# Refining a minibinder against a NIPSNAP protein

Target, a NIPSNAP protein from Bacteroidota (possibly one domain of it): MKNIKKGIIEIRTYHLKENSGKLFHKIINEKSIPMHKRWNICVLAYGNSITDQDSYFLVRHYQNIEEKKISQDSFYGSDEWKLGPRESIISFIENSIDIVIPFNKEIKTILINLNIK

Starting minibinder: DLAEEFREVLRLLEEKFKRKVESGKMSPEQARRRFSAFRIAFYALEMLFGYAQESGVRVTSTEQVRRLRSIVYEALLRKALSDDDDDDDDFDA

Backbone model:
Amino acid sequence: MKNIKKGIIEIRTYHLKENSGKLFHKIINEKSIPMHKRWNICVLAYGNSITDQDSYFLVRHYQNIEEKKISQDSFYGSDEWKLGPRESIISFIENSIDIVIPFNKEIKTILINLNIK
Amino acid sequence: DLAEEFREVLRLLEEKFKRKVESGKMSPEQARRRFSAFRIAFYALEMLFGYAQESGVRVTSTEQVRRLRSIVYEALLRKALSDDDDDDDDFDA
Repeated sequence: MKNIKKGIIEIRTYHLKENSGKLFHKIINEKSIPMHKRWNICVLAYGNSITDQDSYFLVRHYQNIEEKKISQDSFYGSDEWKLGPRESIISFIENSIDIVIPFNKEIKTILINLNIK
Repeated sequence: DLAEEFREVLRLLEEKFKRKVESGKMSPEQARRRFSAFRIAFYALEMLFGYAQESGVRVTSTEQVRRLRSIVYEALLRKALSDDDDDDDDFDA
């Protein structure tokens, strides 16, 4: 966890097509994560579920709900996304759900203690 | 065992959705979609909260971990029981 002190975290989860989890992770790691970095979006954690490789998660930090909406509308509405990784990524996703929880010093400490980076 | 607790919560949620379908409060299709999404979210939370025990880190019995898990489970249950439409595209990865 970098020096983030407050805000919210979004935990987004995905169900993927059968036996696609490894390839999906490769594409996320090679295309989506670098784009998040270029857009200065804080990704706290991402990867396949340990108990089901076709379940996947992405954890991001935002200052608040409004920033989350503006950021995601810009990022996923961009030509860089639409003309780049979008098709290769969405083709694997059968459904997703997101939740938002507060991010503060207590929660940051817990996440660090769980070795989530 | 966090994995066992996780499976028990999923079983209870499945029974709840079945009862809602039987009572006519939820369609079978809506119940399948919500349960699947909720199951996926619980898998991701294993990564977030439960792996400490498997890695040998002794933080799983702390009050802080229990509170975080409670906050996340409440958020997941609220999302799963909500009637609002999911307006997110599956493009957000």

The binder's second and third helices lie across target strand residues T13, H15, I97, I99 and I101, reaching target I50 in a loop and I107, I110 and L111 in a helix. Its acidic tail ends against target Y14, S32 and Y76.

All structures and outcomes here are computed predictions, with no laboratory measurement. Each round mutates the parent sequence, the best design so far, and is compared with it.

## Round 1: F49Q, V72R, F91L

Binder F49 has no lasting target contact, V72 rests on target I101, and F91 grazes target I90. With these mutations, the complex is predicted to form far less readily, and the parent stays.

No reliable binding arrangement emerges. Arginine may be poorly tolerated against nonpolar target I101, but the three effects cannot be separated.

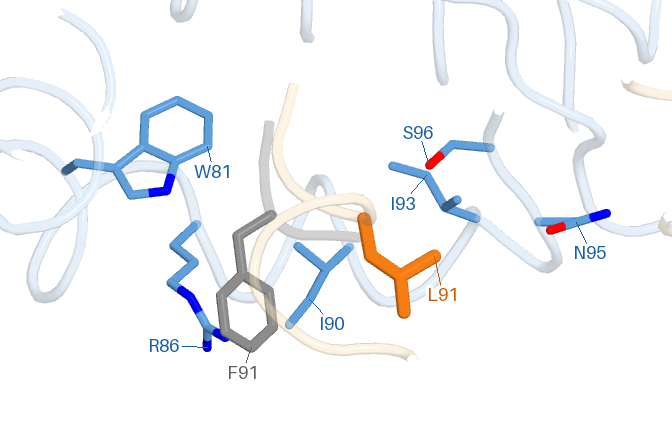
F91L near target W81, I90 and I93, with the old side chain gray, the new one orange and target residues blue. In every panel, a dashed line is a polar contact in that particular model; the text follows the consensus of the predictions, so the two can differ.

## Round 2: D92Y

Binder D92, in the tail, touches target Y76 and has a backbone hydrogen bond with target Y14. With tyrosine, modelled binding rises, and D92Y joins the parent sequence.

Y92 lies against target R12, Q72 and Y76, adding backbone hydrogen bonds with target R60 and Y76. Its ring probably fills space that the short, charged aspartate leaves open.

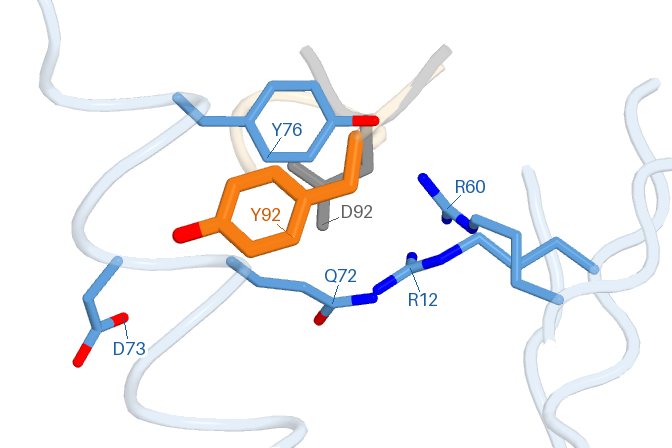
D92Y among target R12, R60, Q72 and Y76.

## Round 3: M47D, Y51Q, R58K

In helix 2, binder M47 touches target T51 and Y51 touches target I50, while loop residue R58 has no steady partner. Against the parent, the prediction is better, and all three mutations carry forward.

D47 nestles against target S49, I50 and T51, hydrogen bonding to the I50 backbone. Q51 meets target I50 and L114, and K58 stays free. A carboxylate suits a loop's exposed backbone amides, a plausible reason that this round does not isolate.

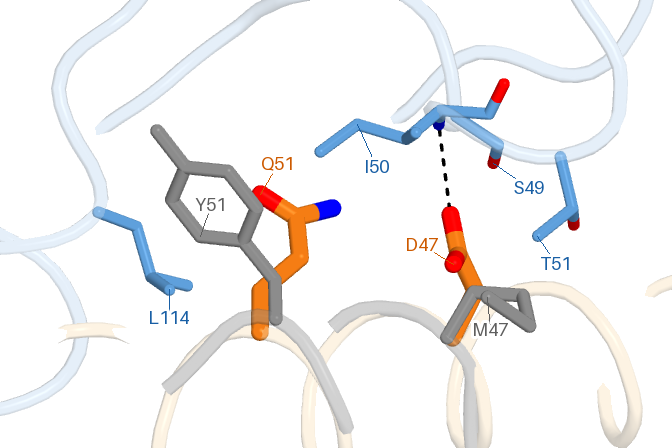
M47D and Y51Q beside target S49, I50, T51 and L114.

## Round 4: D47Q, F91P, Y92P

Binder D47 holds the target's I50 loop, while F91 and Y92 both form backbone hydrogen bonds with target Y14. The variant shows far poorer predicted binding and is dropped.

Q47 bonds to target T51 but loses I50. Both prolines touch target Y76, and neither bonds to Y14. Proline's rigidity and missing amide hydrogen may upset the tail, though D47Q could share the blame.

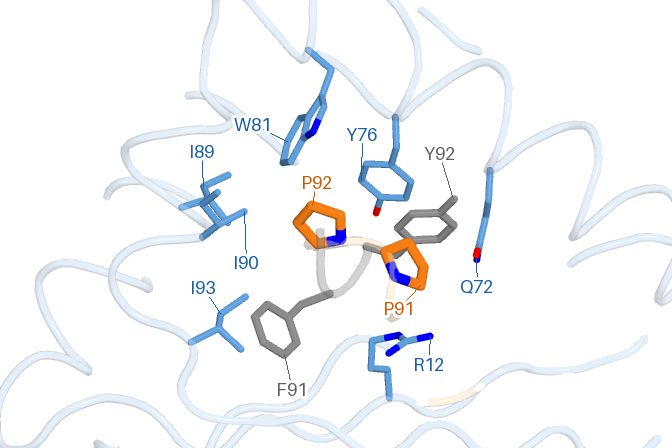
F91P and Y92P near target R12, Y76, W81 and I90.

## Round 5: I40N, L68F

Binder I40 in helix 2 touches target H15, and L68 in helix 3 touches target I107 and I110. Upon mutation, the modelled complex forms more readily, and both changes are kept.

N40 still meets target H15, while F68 additionally reaches target I11 and L111. The larger ring may fill this hydrophobic patch better, although N40 could also contribute.

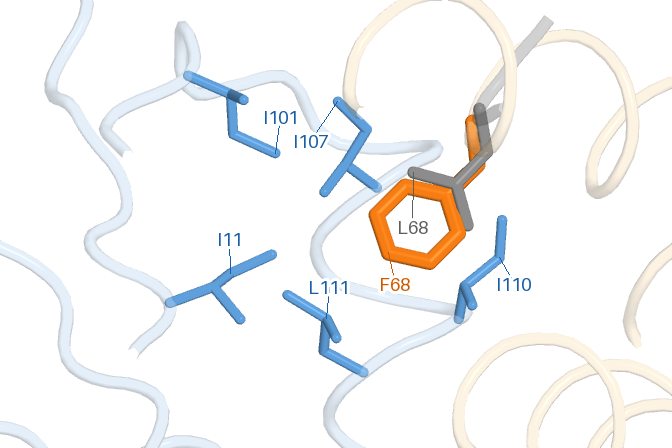
L68F among target I11, I107, I110 and L111.

## Round 6: D47N, A52R

Binder D47 bonds to the backbone of target I50 and T51, and nearby A52 skims target I110 and L114. Predicted binding drops sharply, so the parent stands.

N47 retains a hydrogen bond to target T51 but neither backbone bond, and R52 leans on target L114. Losing the carboxylate, placing a charge beside leucine, or both could be responsible.

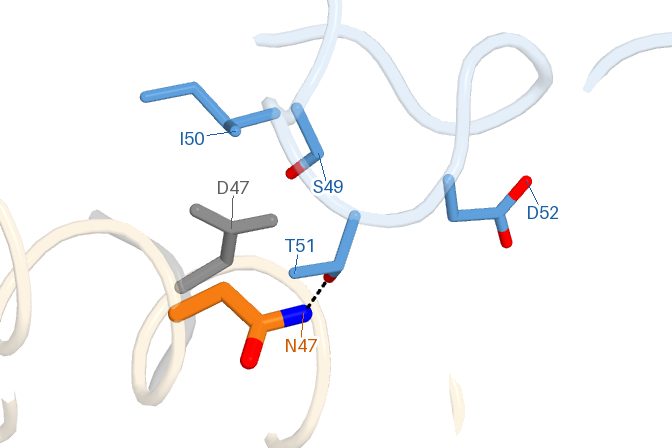
D47N beside target S49, I50, T51 and D52.

## Round 7: A37S, V59F

Binder A37 in helix 2 rests on target N95 and I97, and loop residue V59 on target T109 and N113. The computed result is about equivalent to the parent, which is retained.

S37 keeps the same partners, while F59 meets target N113 and I116. Serine seems small enough to fit, and phenylalanine merely trades contacts.

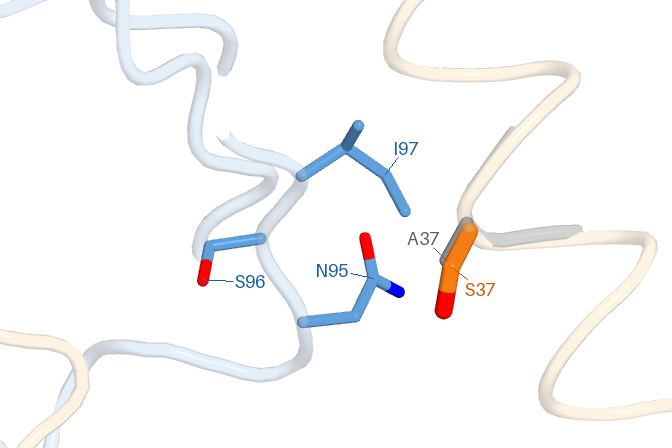
A37S beside target N95, S96 and I97.

## Round 8: A41M, G56N, D90E

Binder A41 in helix 2 touches target I97, loop residue G56 has no steady partner, and tail residue D90 forms a salt bridge with target R86. This variant shows better predicted binding and becomes the parent sequence.

M41 spans target T13, I97, D98 and I99, while N56 only brushes the target. E90 moves to target N95 and S96, and binder D89 engages target R12. Fuller coverage of the strands and a repositioned tail may both help.

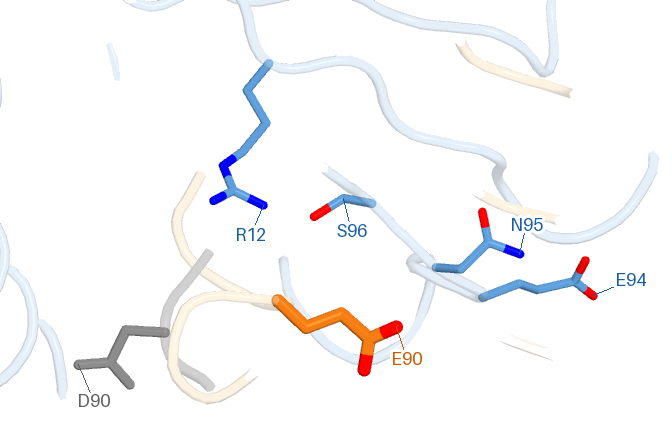
D90E near target R12, N95 and S96, with the old binder laid onto the new pose.

## Round 9: Q51G, T60V, Y92E

Binder Q51 touches target I50, loop residue T60 touches target I110, and Y92 contacts target Q72, D73 and Y76. After these mutations, the complex is expected to form less readily, and none is kept.

G51 scarcely reaches target I50, V60 keeps its partner, and E92 loses target Q72 and D73. Removing the ring may be costly, and glycine may loosen helix 2.

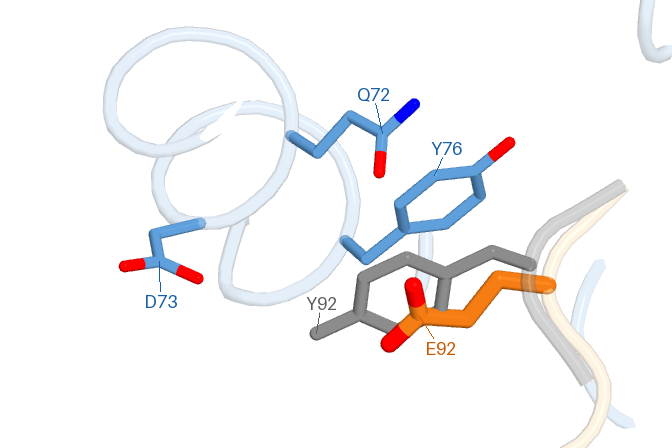
Y92E beside target Q72, D73 and Y76.

## Round 10: L48M

Binder L48 in helix 2 sits against target F57 and L114. With methionine, modelled binding holds about steady, and the parent keeps leucine.

M48 has the same partners, suggesting that either nonpolar side chain serves. The hydrogen bond from binder Y92 to target D73 disappears without evident cost.

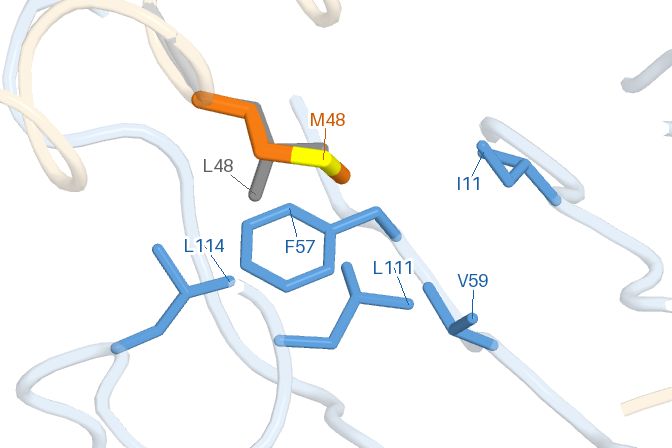
L48M near target F57, L111 and L114.

## Round 11: R66E

Binder R66 in helix 3 has no consistent target contact. Reversing its charge gives a worse prediction than the parent, so arginine stays.

E66 has no target partner either, though binder K79 loses contact with target I99 and the tail loses some contacts. Nothing local explains the result; an indirect charge effect is possible.

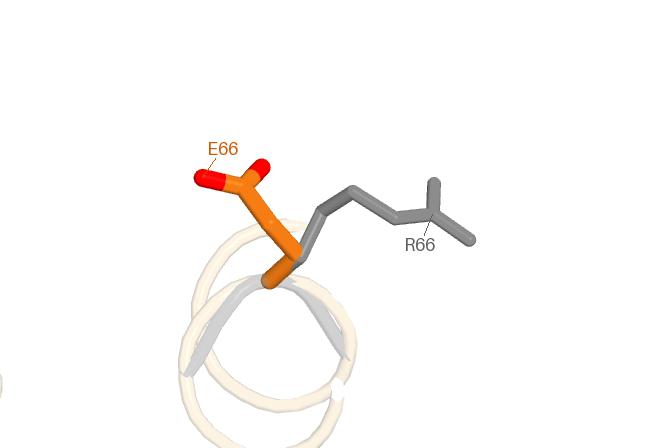
R66E, with no target residue close enough to draw.

## Round 12: D83Y

Binder D83, early in the tail, does not steadily engage the target. The D83Y variant shows poorer predicted binding and is set aside.

Y83 finds no partner, and binder D89 no longer packs against target R12. The tail may shift, but the cause is unclear.

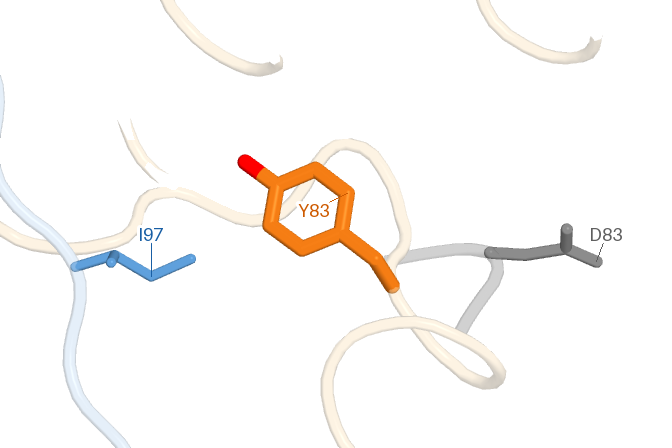
D83Y near target I97, with the old binder laid onto the new pose.

## Round 13: R67M

Binder R67 in helix 3 forms a salt bridge with target E106. Upon R67M, the modelled complex forms about as readily, and the parent is unchanged.

M67 instead rests on target N104 and I107. Either this packing offsets the lost bridge, or the bridge contributes little.

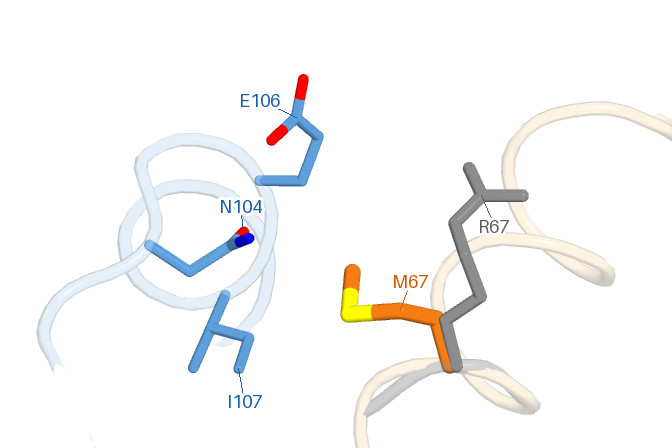
R67M beside target N104, E106 and I107.

## Round 14: D47N, S55Q, T60M

Binder D47 grips the target's I50 loop, S55 in the same helix grazes target N113 and L114, and T60 touches target I110. Computed binding drops, and the mutations are discarded.

Q55 only skims target L114, and M60 keeps its partner. N47 again loses the backbone bonds, echoing round 6 and pointing to the carboxylate, although D47N is not tested alone.

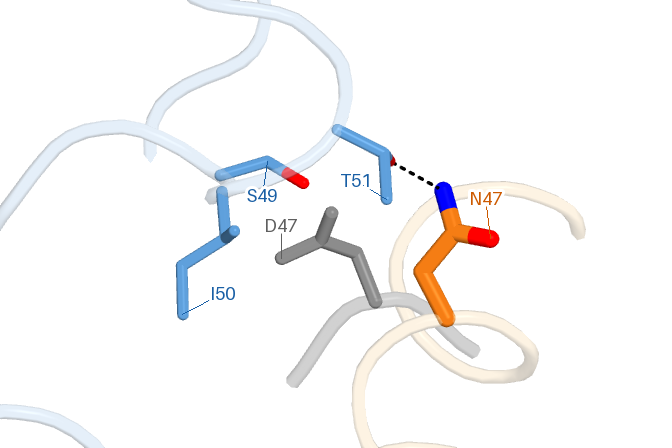
D47N beside target S49, I50 and T51.

## Round 15: R34Q, R67P, L76F

Binder R34 in helix 2 touches target I97. In helix 3, R67 pairs with target E106 and L76 brushes target I99. Relative to the parent, the prediction is far worse, and nothing carries forward.

Q34 and P67 lose their partners, while F76 still hardly reaches target I99. Since methionine is tolerated at binder position 67, a proline-distorted helix seems likelier than the missing salt bridge to matter, though the other mutations may contribute.

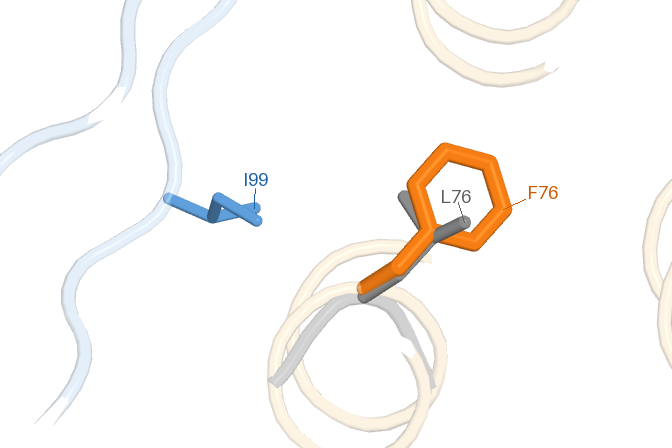
L76F beside target I99.

## Round 16: R7E, L48M

Binder R7 in helix 1 has no regular target partner, and L48 contacts target F57 and L114. The variant shows essentially unchanged predicted binding, so the parent remains.

E7 stays unengaged and M48 behaves as in round 10, suggesting that the charge at binder position 7 matters little.

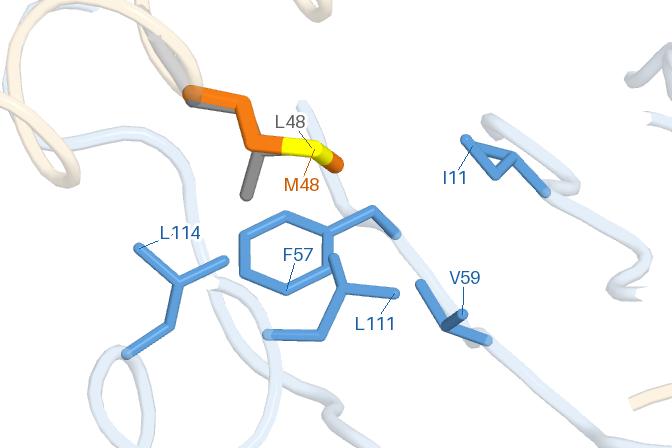
L48M near target I11, F57 and L114.

## What the target favors

The best design comes from round 8. It carries I40N, A41M, M47D, Y51Q, G56N, R58K, L68F, D90E and D92Y, and is predicted to bind far better than the start, with a confidently modelled interface.

Final sequence: DLAEEFREVLRLLEEKFKRKVESGKMSPEQARRRFSAFRNMFYALEDLFGQAQESNVKVTSTEQVRRFRSIVYEALLRKALSDDDDDDDEFYA

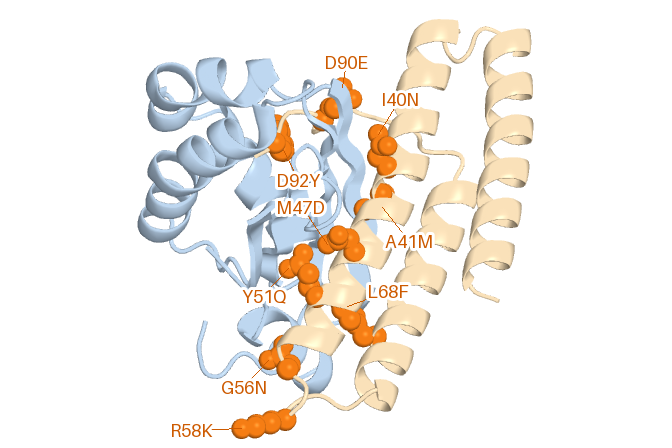
The final complex, with the target pale blue, the binder pale orange and mutated side chains as orange spheres.

The predictions favor tyrosine at binder position 92, against target Q72 and Y76, the only gain traced to a single mutation. They also favor aspartate at binder position 47 to bond with the backbone of target I50 and T51, and large nonpolar side chains at binder positions 41 and 68 to cover the target's strands and hydrophobic helix face. These preferences are inferred from combined mutations. Binder position 48 accepts leucine or methionine, and 67 arginine or methionine.

The predictions argue against variants with amides at 47, proline in helix 3 or the tail's tip, glycine at 51, or arginine facing nonpolar target surface, though none of these is tested alone. They also favor keeping binder R66 and D83, even though neither has a steady target contact.